Scientist: The target is a nitroreductase from Gammaproteobacteria: MRRQLRRGDDRAAGGRERRAGRGEPAARPRRRVSDSPQPGLRLVRERRTVALFKPEPPPRELLLAAIDAARWAPNHHLTEPWRFFLLGAATVDAMVEVAGELTLAKRGAGAAKKRRQLMEAAPHWMAVTCRRTEEAFREREDYAACCCAIQNFMLCLWEDGVACKWSTGAVTRDERFYELLGVSPDDEMVVGLFSIGYPRIIPEQKRRPVGEILTELA

The starting design is a 70-residue minibinder: SKKFREQLKKLDTEELYDILKMANDMVQLAREDIKDEDATESDKAEAEEAKEMLERIMKEIKQVLNEKKQ

Computed backbone of the complex, before any changes:
């Protein structure tokens, strides 16, 4: 996976003009007296998938900022293979109906009602698609880039206290959902469906120790 | 953990019951996903893990609710 280089030197020294012959205040360097230990590291470690959201919708501006962050993901050959769909109320209602019908067909009316109610509790919904290409290897690279973009998106939101749940359930493979997005499954594939909101609770998670996933070769 | 339990203690009883109901509904849906004849072993394992996590959350909520009755 290609690593995206940081762009620019956006640590602007405070833009202060200074008069000659007076003690000039230097542009204030950023202090590091007690950095939050590895701010990026905290963000990556603390982000959680959340399924239980408060009803108050986060401002749309936060979603747009997160999408802007997403497009800076590493992307082999810079194919920019992603599309982002913010679902308005009518599309959400139609999507919830599709999910309910799928659940009804397999599980019955009680389960379908629960599915609809749980989905209706989320204040925002977004879908992400990846373009299809003729060569499977290139599609795999494009998919990986989309996953990196999604992670950027989720981390950016988490910085503002907004959480996501990344779903790939049956609704994301249903032709009616593709119709709602206005996307041909021959041209693009749905990478994920995201419920987004302020968390009611933040669950715990564990990962294996690094020594169980690391192999050092001579 | 202690941090998670402190999070729960900050919520009032009404909110804890509402979360408990939603978590229970999610557990029931996960049980149905585990029964899905078309599910792969990987899908079933994922649904079982989700169910187990939700059941642990519900247990913690019930304990906090019981302590608030004191």
């Amino acid at each position: 996976m290609r690593r995206q280089l940081r762009r620019g030197d956006d640590r602007a020294a405070g833009g202060r003009e200074r008069r000659a012959g007076r003690g000039e205040p230097a542009a204030r360097p950023r202090r590091r007296v007690s950095d939050s230990p590895q701010p990026g590291l905290r963000l990556v470690r603390e982000r959680r998938t959340v399924a239980l959201f408060k009803p108050e919708p986060p401002p749309r501006e936060l979603l747009l900022a997160a999408i802007d962050a997403a497009r800076w993901a590493p992307n082999h050959h810079l194919t920019e293979p992603w599309r982002f769909f913010l679902l308005g109320a009518a599309t959400v209602d139609a999507m919830v109906e599709v999910a309910g019908e799928l659940t009804l067909a397999k599980r019955g009316a009680g389960a379908a009602k629960k599915r609809r109610q749980l989905m209706e509790a989320a204040p925002h919904w977004m879908a992400v698609t990846c373009r299809r290409t003729e060569e499977a290897f290139r599609e795999r690279e494009d998919y990986a880039a989309c996953c990196c973009a999604i992670q950027n998106f989720m981390l950016c939101l988490w910085e503002d206290g907004v959480a996501c749940k990344w779903s790939t359930g049956a609704v994301t493979r249903d032709e009616r959902f593709y119709e709602l997005l206005g996307v041909s499954p021959d041209d693009e594939m749905v990478v994920g469906l995201f419920s987004i909101g302020y968390p009611r609770i933040i669950p715990e998670q564990k990962r294996r120790p690094v020594g169980e996933i690391l192999t050092e070769l001579a | 953990s202690k941090k998670f339990r402190e999070q729960l203690k900050k919520l009032d009883t009404e909110e804890l019951y509402d979360i408990l109901k939603m978590a229970n509904d999610m557990v029931q849906l996960a049980r149905e996903d585990i029964k899905d004849e078309d599910a792969t072993e990987s899908d079933k394992a994922e649904a079982e893990e989700a169910k187990e996590m939700l059941e642990r959350i519900m247990k913690e909520i019930k304990q906090v609710l019981n302590e608030k009755k004191q």

What is the site like?

Colleague: It is rich in positive charge, from target Lys106, Arg107, Lys114, Arg115, Lys165, Arg173 and Arg200. Target Leu52, Leu118 and Ile201 offer hydrophobic surface, and Glu204 is an acidic spot. All structures and binding outcomes here are predictions, with no measurements behind them.

Scientist: What does the binder mutation Asp33Glu do, in helix 2?

Colleague: Asp33 forms salt bridges with target Arg107 and Arg115. With glutamate, predicted affinity increases, and this becomes the working design. Glu33 keeps only the Arg107 bridge, while binder Met26 gains contact with target Ala51. The longer acid may let the helix settle more comfortably.

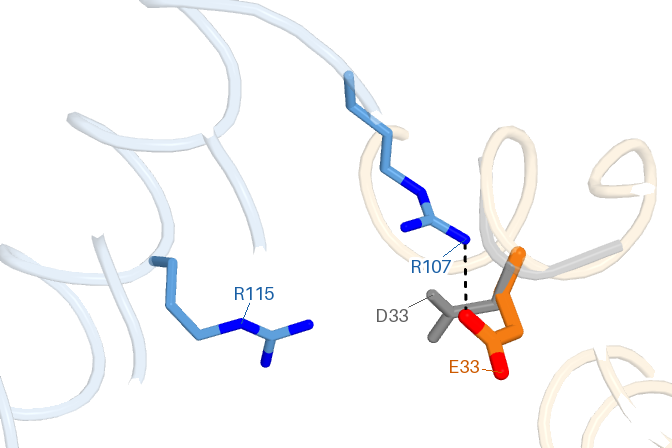
Asp33Glu beside target Arg107 and Arg115, with the old side chain gray, the new one orange and target residues blue. The close-ups each come from a single predicted structure, whose polar contacts are dashed; a bond that most other predictions lack is treated as absent in the text.

Scientist: What about Glu32Pro/Asp36Ile?

Colleague: Glu32 lies against target Arg107, and loop residue Asp36 pairs with Lys106 and Arg107. The modelled interaction gets much weaker, so both are dropped. The new residues only graze Arg107, and binder Asp43 loses its bridge to target Arg173. Removing acids from a basic patch and putting proline in a helix could each contribute.

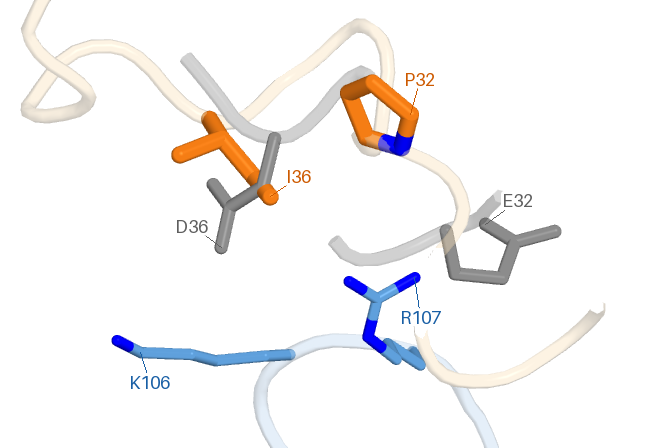
Glu32Pro/Asp36Ile with target Lys106 and Arg107.

Scientist: And Phe4Leu/Ala50Asp?

Colleague: Phe4, in helix 1, rests on target Glu204; Ala50, in helix 3, has no stable partner. Predicted binding is improved, and both join the working design. Leu4 makes a backbone hydrogen bond to Glu204, while Asp50 and binder Glu46 form salt bridges with target Lys165. The charge pairing plausibly helps, though this step cannot separate the two mutations.

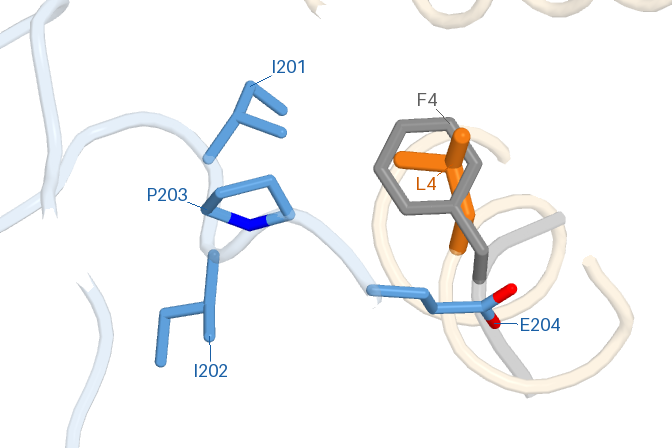
Phe4Leu with target Ile201, Ile202, Pro203 and Glu204.

Scientist: How does Lys9Arg/Ile19Thr fare?

Colleague: Lys9 makes no lasting contact, and Ile19, in helix 2, leans on target Arg200 and Ile201. Predicted binding is essentially unchanged, so neither is kept. Thr19 hydrogen-bonds to Arg200, but leaves Ile201, and binder Glu15 loses its Arg200 bridge. The gains and losses may cancel.

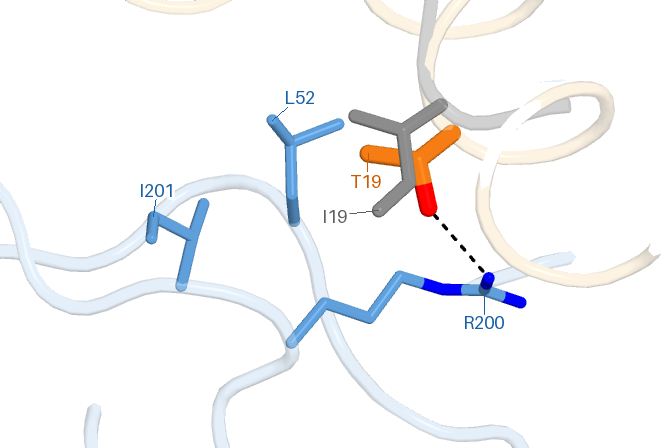
Ile19Thr with target Leu52, Arg200 and Ile201.

Scientist: What happens with Leu8Ala/Ala39Ser?

Colleague: Leu8, in helix 1, contacts target Ile201, and loop residue Ala39 skims Lys106. This version is predicted to bind better and becomes the working design. Ala8 gives up Ile201, but binder Leu4 and Gln7 now meet it; Ser39 only brushes target Lys106 and Arg107. A smaller residue 8 might let helix 1 reseat, although neither mutation is tested alone.

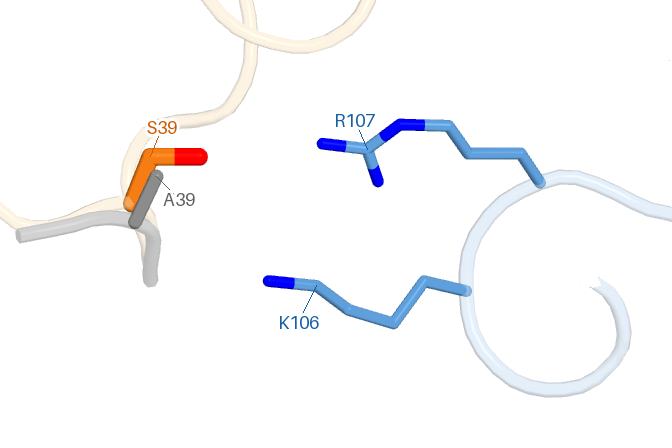
Ala39Ser with target Lys106 and Arg107.

Scientist: What about Gln28Trp, in helix 2?

Colleague: Gln28 just reaches target Lys114. Predicted affinity holds about level, and glutamine stays. Trp28 lies across target Ala111 and Lys114, and binder Asp25 gains a bridge to Lys114, so these contacts don't explain the lack of change.

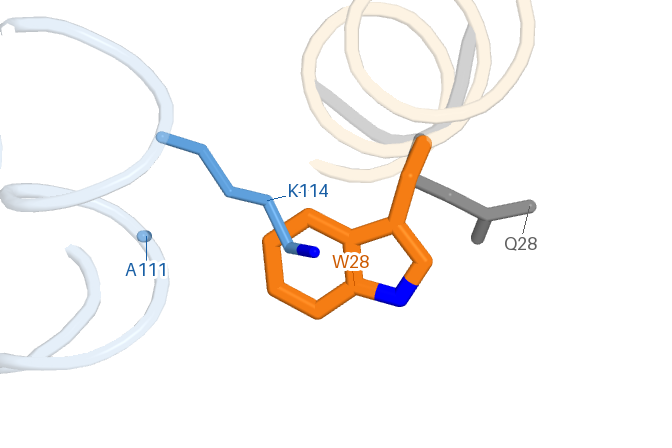
Gln28Trp with target Ala111 and Lys114.

Scientist: And Leu11Met/Lys51Leu?

Colleague: Leu11, in a loop, grazes target Arg200; Lys51, in helix 3, has no steady partner. The modelled interaction is about as strong, and the pair is set aside. Met11 reaches target Ile201, perhaps offset by binder Glu15 losing Arg200 and binder Leu54 losing target Leu52.

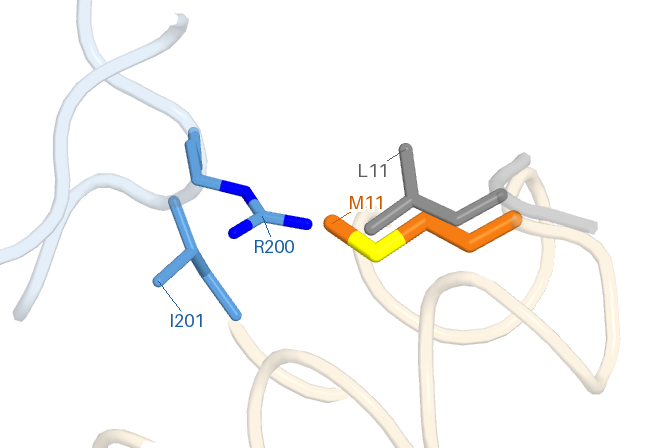
Leu11Met with target Arg200 and Ile201.

Scientist: Suppose the pair is Leu11Met/Thr40Leu?

Colleague: Leu11 again starts at the edge of target Arg200, and loop residue Thr40 brushes Arg173. Predicted binding hardly moves, so neither is adopted. Met11 meets target Ile201 and Leu40 rests against Arg173, but the binder's Glu15 bridge disappears again, suggesting a similar trade.

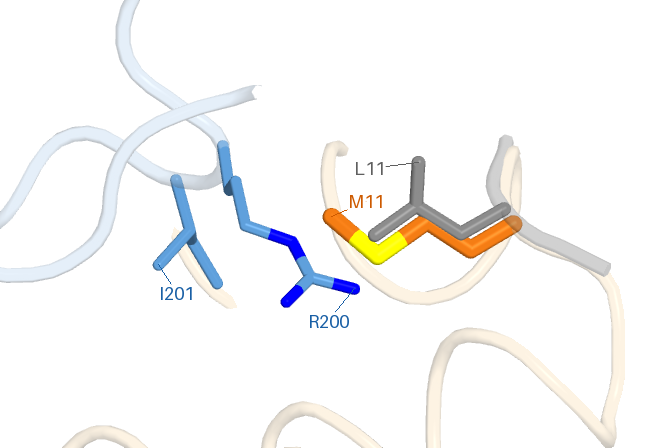
Leu11Met with target Arg200 and Ile201.

Scientist: What does Thr40Leu/Lys59Ala do?

Colleague: Thr40 has that faint contact with target Arg173, and Lys59, in helix 3, has no lasting one. Predicted affinity is much the same, and the working design stands. Leu40 again lies against Arg173, while Ala59 finds no partner. Hydrophobic contact with this arginine seems to add little.

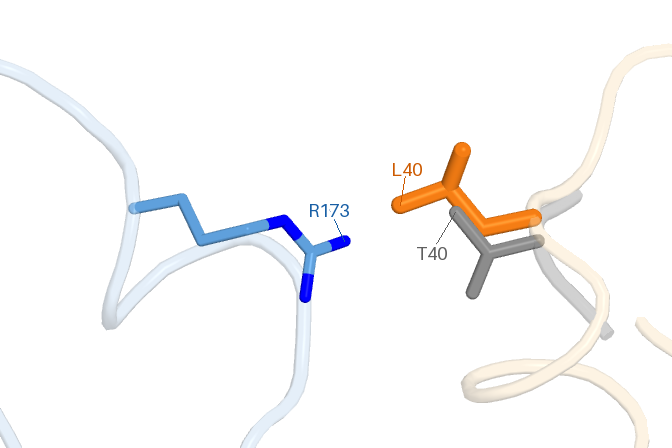
Thr40Leu with target Arg173.

Scientist: How about Leu4Tyr?

Colleague: Leu4 currently sits against target Ile201. With tyrosine, predicted binding is reduced, so leucine remains. Tyr4 touches target Ile201, Pro203 and Glu204 and hydrogen-bonds to the Glu204 backbone. However, binder Lys3 loses its backbone hydrogen bond to Glu204, and binder Glu46 loses target Lys165. The ring may nudge the binder out of position, consistent with the earlier step that replaces phenylalanine.

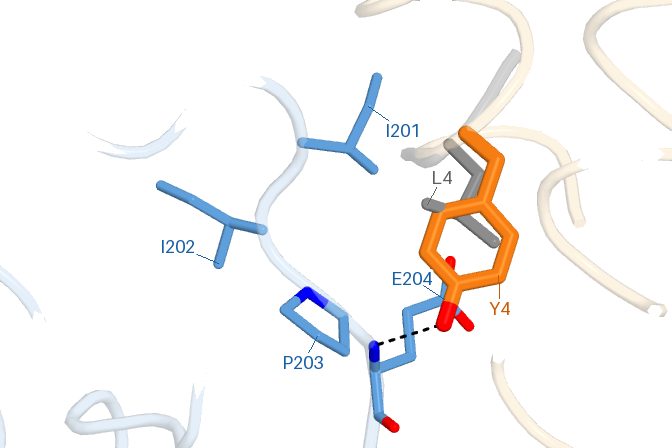
Leu4Tyr with target Ile201, Ile202, Pro203 and Glu204.

Scientist: And Lys62Arg, in helix 3?

Colleague: Lys62 has no stable target contact. Predicted binding is about the same, and lysine stays. Arg62 also sits away from the target and preserves the charge, which probably explains it.

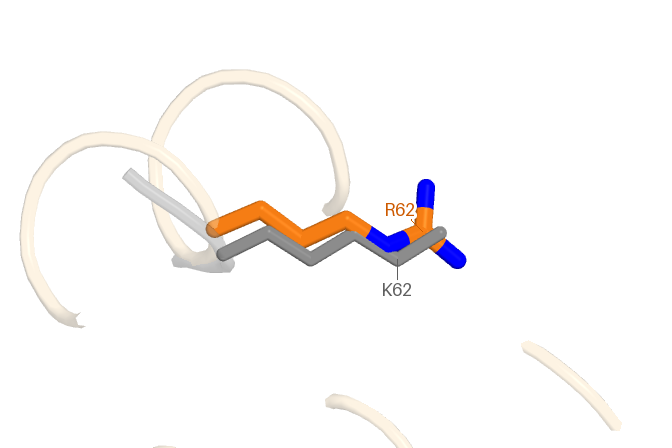
Lys62Arg, with no target residue near enough to draw.

Scientist: What about Lys69Ala, in the same helix?

Colleague: Lys69 is also off the interface. The modelled interaction shows no real change, so the mutation is left out. Ala69 finds no partner either; this charge is presumably too remote to matter.

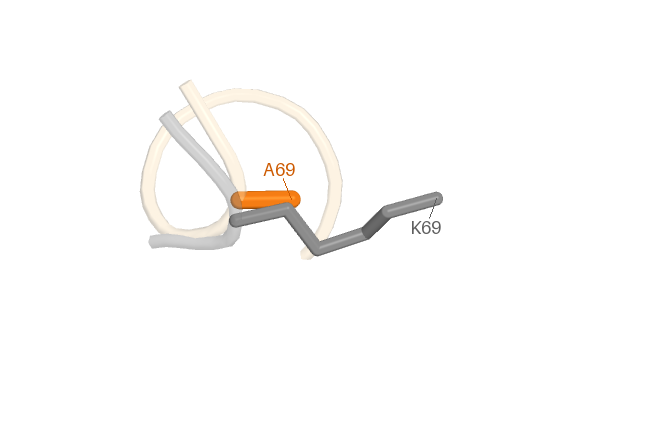
Lys69Ala, with no target residue close enough to show.

Scientist: How does Ile19Thr/Asn24Ser fare?

Colleague: Ile19 now rests on target Arg200 alone, and Asn24, also in helix 2, has no steady partner. The pair is predicted to bind about equally well and is not retained. Thr19 again hydrogen-bonds to Arg200, but binder Lys3 and Leu4 lose target Glu204 and Ile201, respectively, possibly cancelling any benefit.

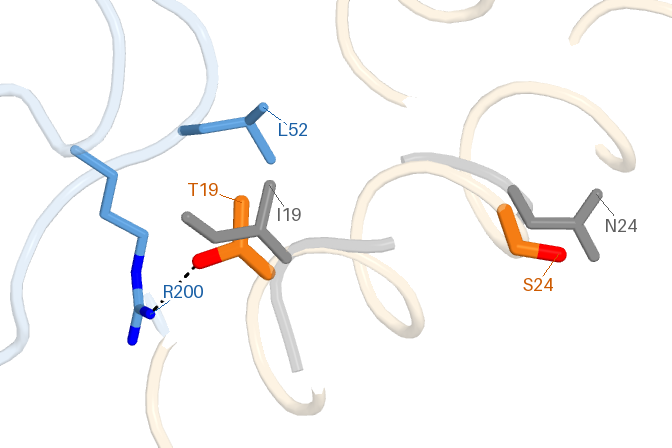
Ile19Thr/Asn24Ser with target Leu52 and Arg200.

Scientist: And Leu29Met/Glu46Lys?

Colleague: Leu29, in helix 2, nestles among target Ala111, Lys114 and Arg115; Glu46, in helix 3, pairs with Lys165. Predicted affinity stays roughly constant, and neither is carried forward. Met29 retains Lys114 and Arg115, Lys46 merely skims target Lys165 and Trp166, and binder Asp25 gains a Lys114 bridge. That bridge might compensate, or the lost one may matter little.

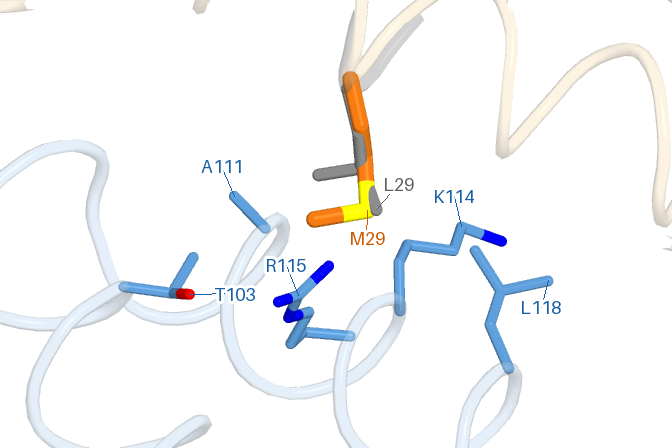
Leu29Met with target Thr103, Ala111, Lys114, Arg115 and Leu118.

Scientist: What does Glu46Ala do alone?

Colleague: It removes that same salt bridge to target Lys165. Predicted binding is effectively unchanged, and the working design keeps glutamate. Ala46 makes no stable contact, so the bridge looks dispensable, perhaps because binder Asp50 still pairs with Lys165.

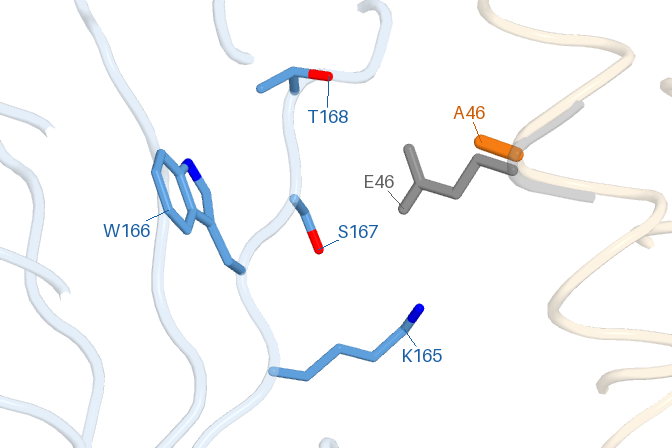
Glu46Ala with target Lys165, Trp166, Ser167 and Thr168.

Scientist: And Ser1Arg/Lys3His, at the N-terminus?

Colleague: Both original residues hydrogen-bond to target Glu204, Lys3 through a backbone bond. The modelled interaction is about equally strong, so both mutations are passed over. Arg1 and His3 only brush Glu204, while binder Leu4 gains contact with it. This end seems able to rearrange at little cost.

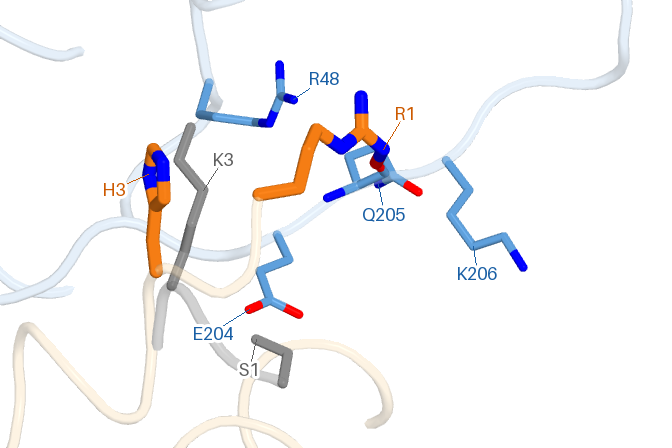
Ser1Arg/Lys3His with target Arg48, Glu204, Gln205 and Lys206, the old binder overlaid on the new pose.

Scientist: Which design is best overall?

Colleague: The one carrying Phe4Leu/Leu8Ala/Asp33Glu/Ala39Ser/Ala50Asp, which is predicted to bind far better than the start, with a confidently modelled interface: SKKLREQAKKLDTEELYDILKMANDMVQLAREEIKDEDSTESDKAEAEEDKEMLERIMKEIKQVLNEKKQ

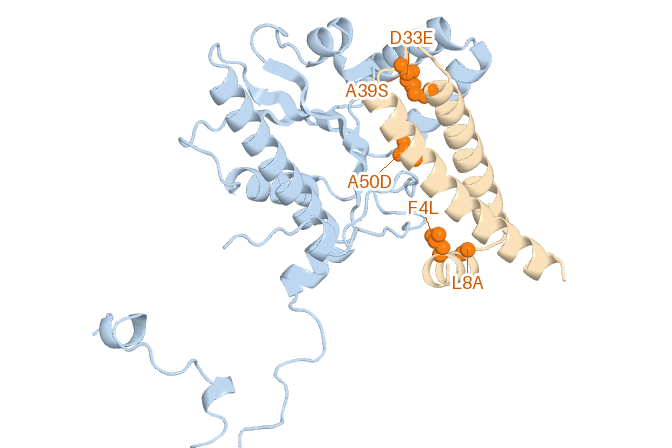
The whole final complex, with the target pale blue, the binder pale orange and side chains that differ from the start as orange spheres.

Scientist: So what does this target want from a binder?

Colleague: The predictions favor acids facing its basic residues: binder Glu33 and Asp36 at target Arg107 and Lys106, Glu15 and Asp18 at Arg200, Asp43 at Arg173, and Asp50 at Lys165. Hydrophobic side chains fill the space between, with binder Met22, Met26 and Leu54 at target Leu52, Leu29 among Ala111, Lys114 and Arg115, and Leu4 and Ile57 at Ile201. Binder Gln7 hydrogen-bonds to the backbone of target Ile202. Many of these positions are never varied, so their roles rest on modelled contacts alone.

The predictions favor leucine over an aromatic ring at binder position 4, and argue against replacing the acids at 32 and 36 together with proline and isoleucine. Extra bulk at 28 or 40 brings no predicted gain, so a new contact is best weighed against what happens across the whole interface.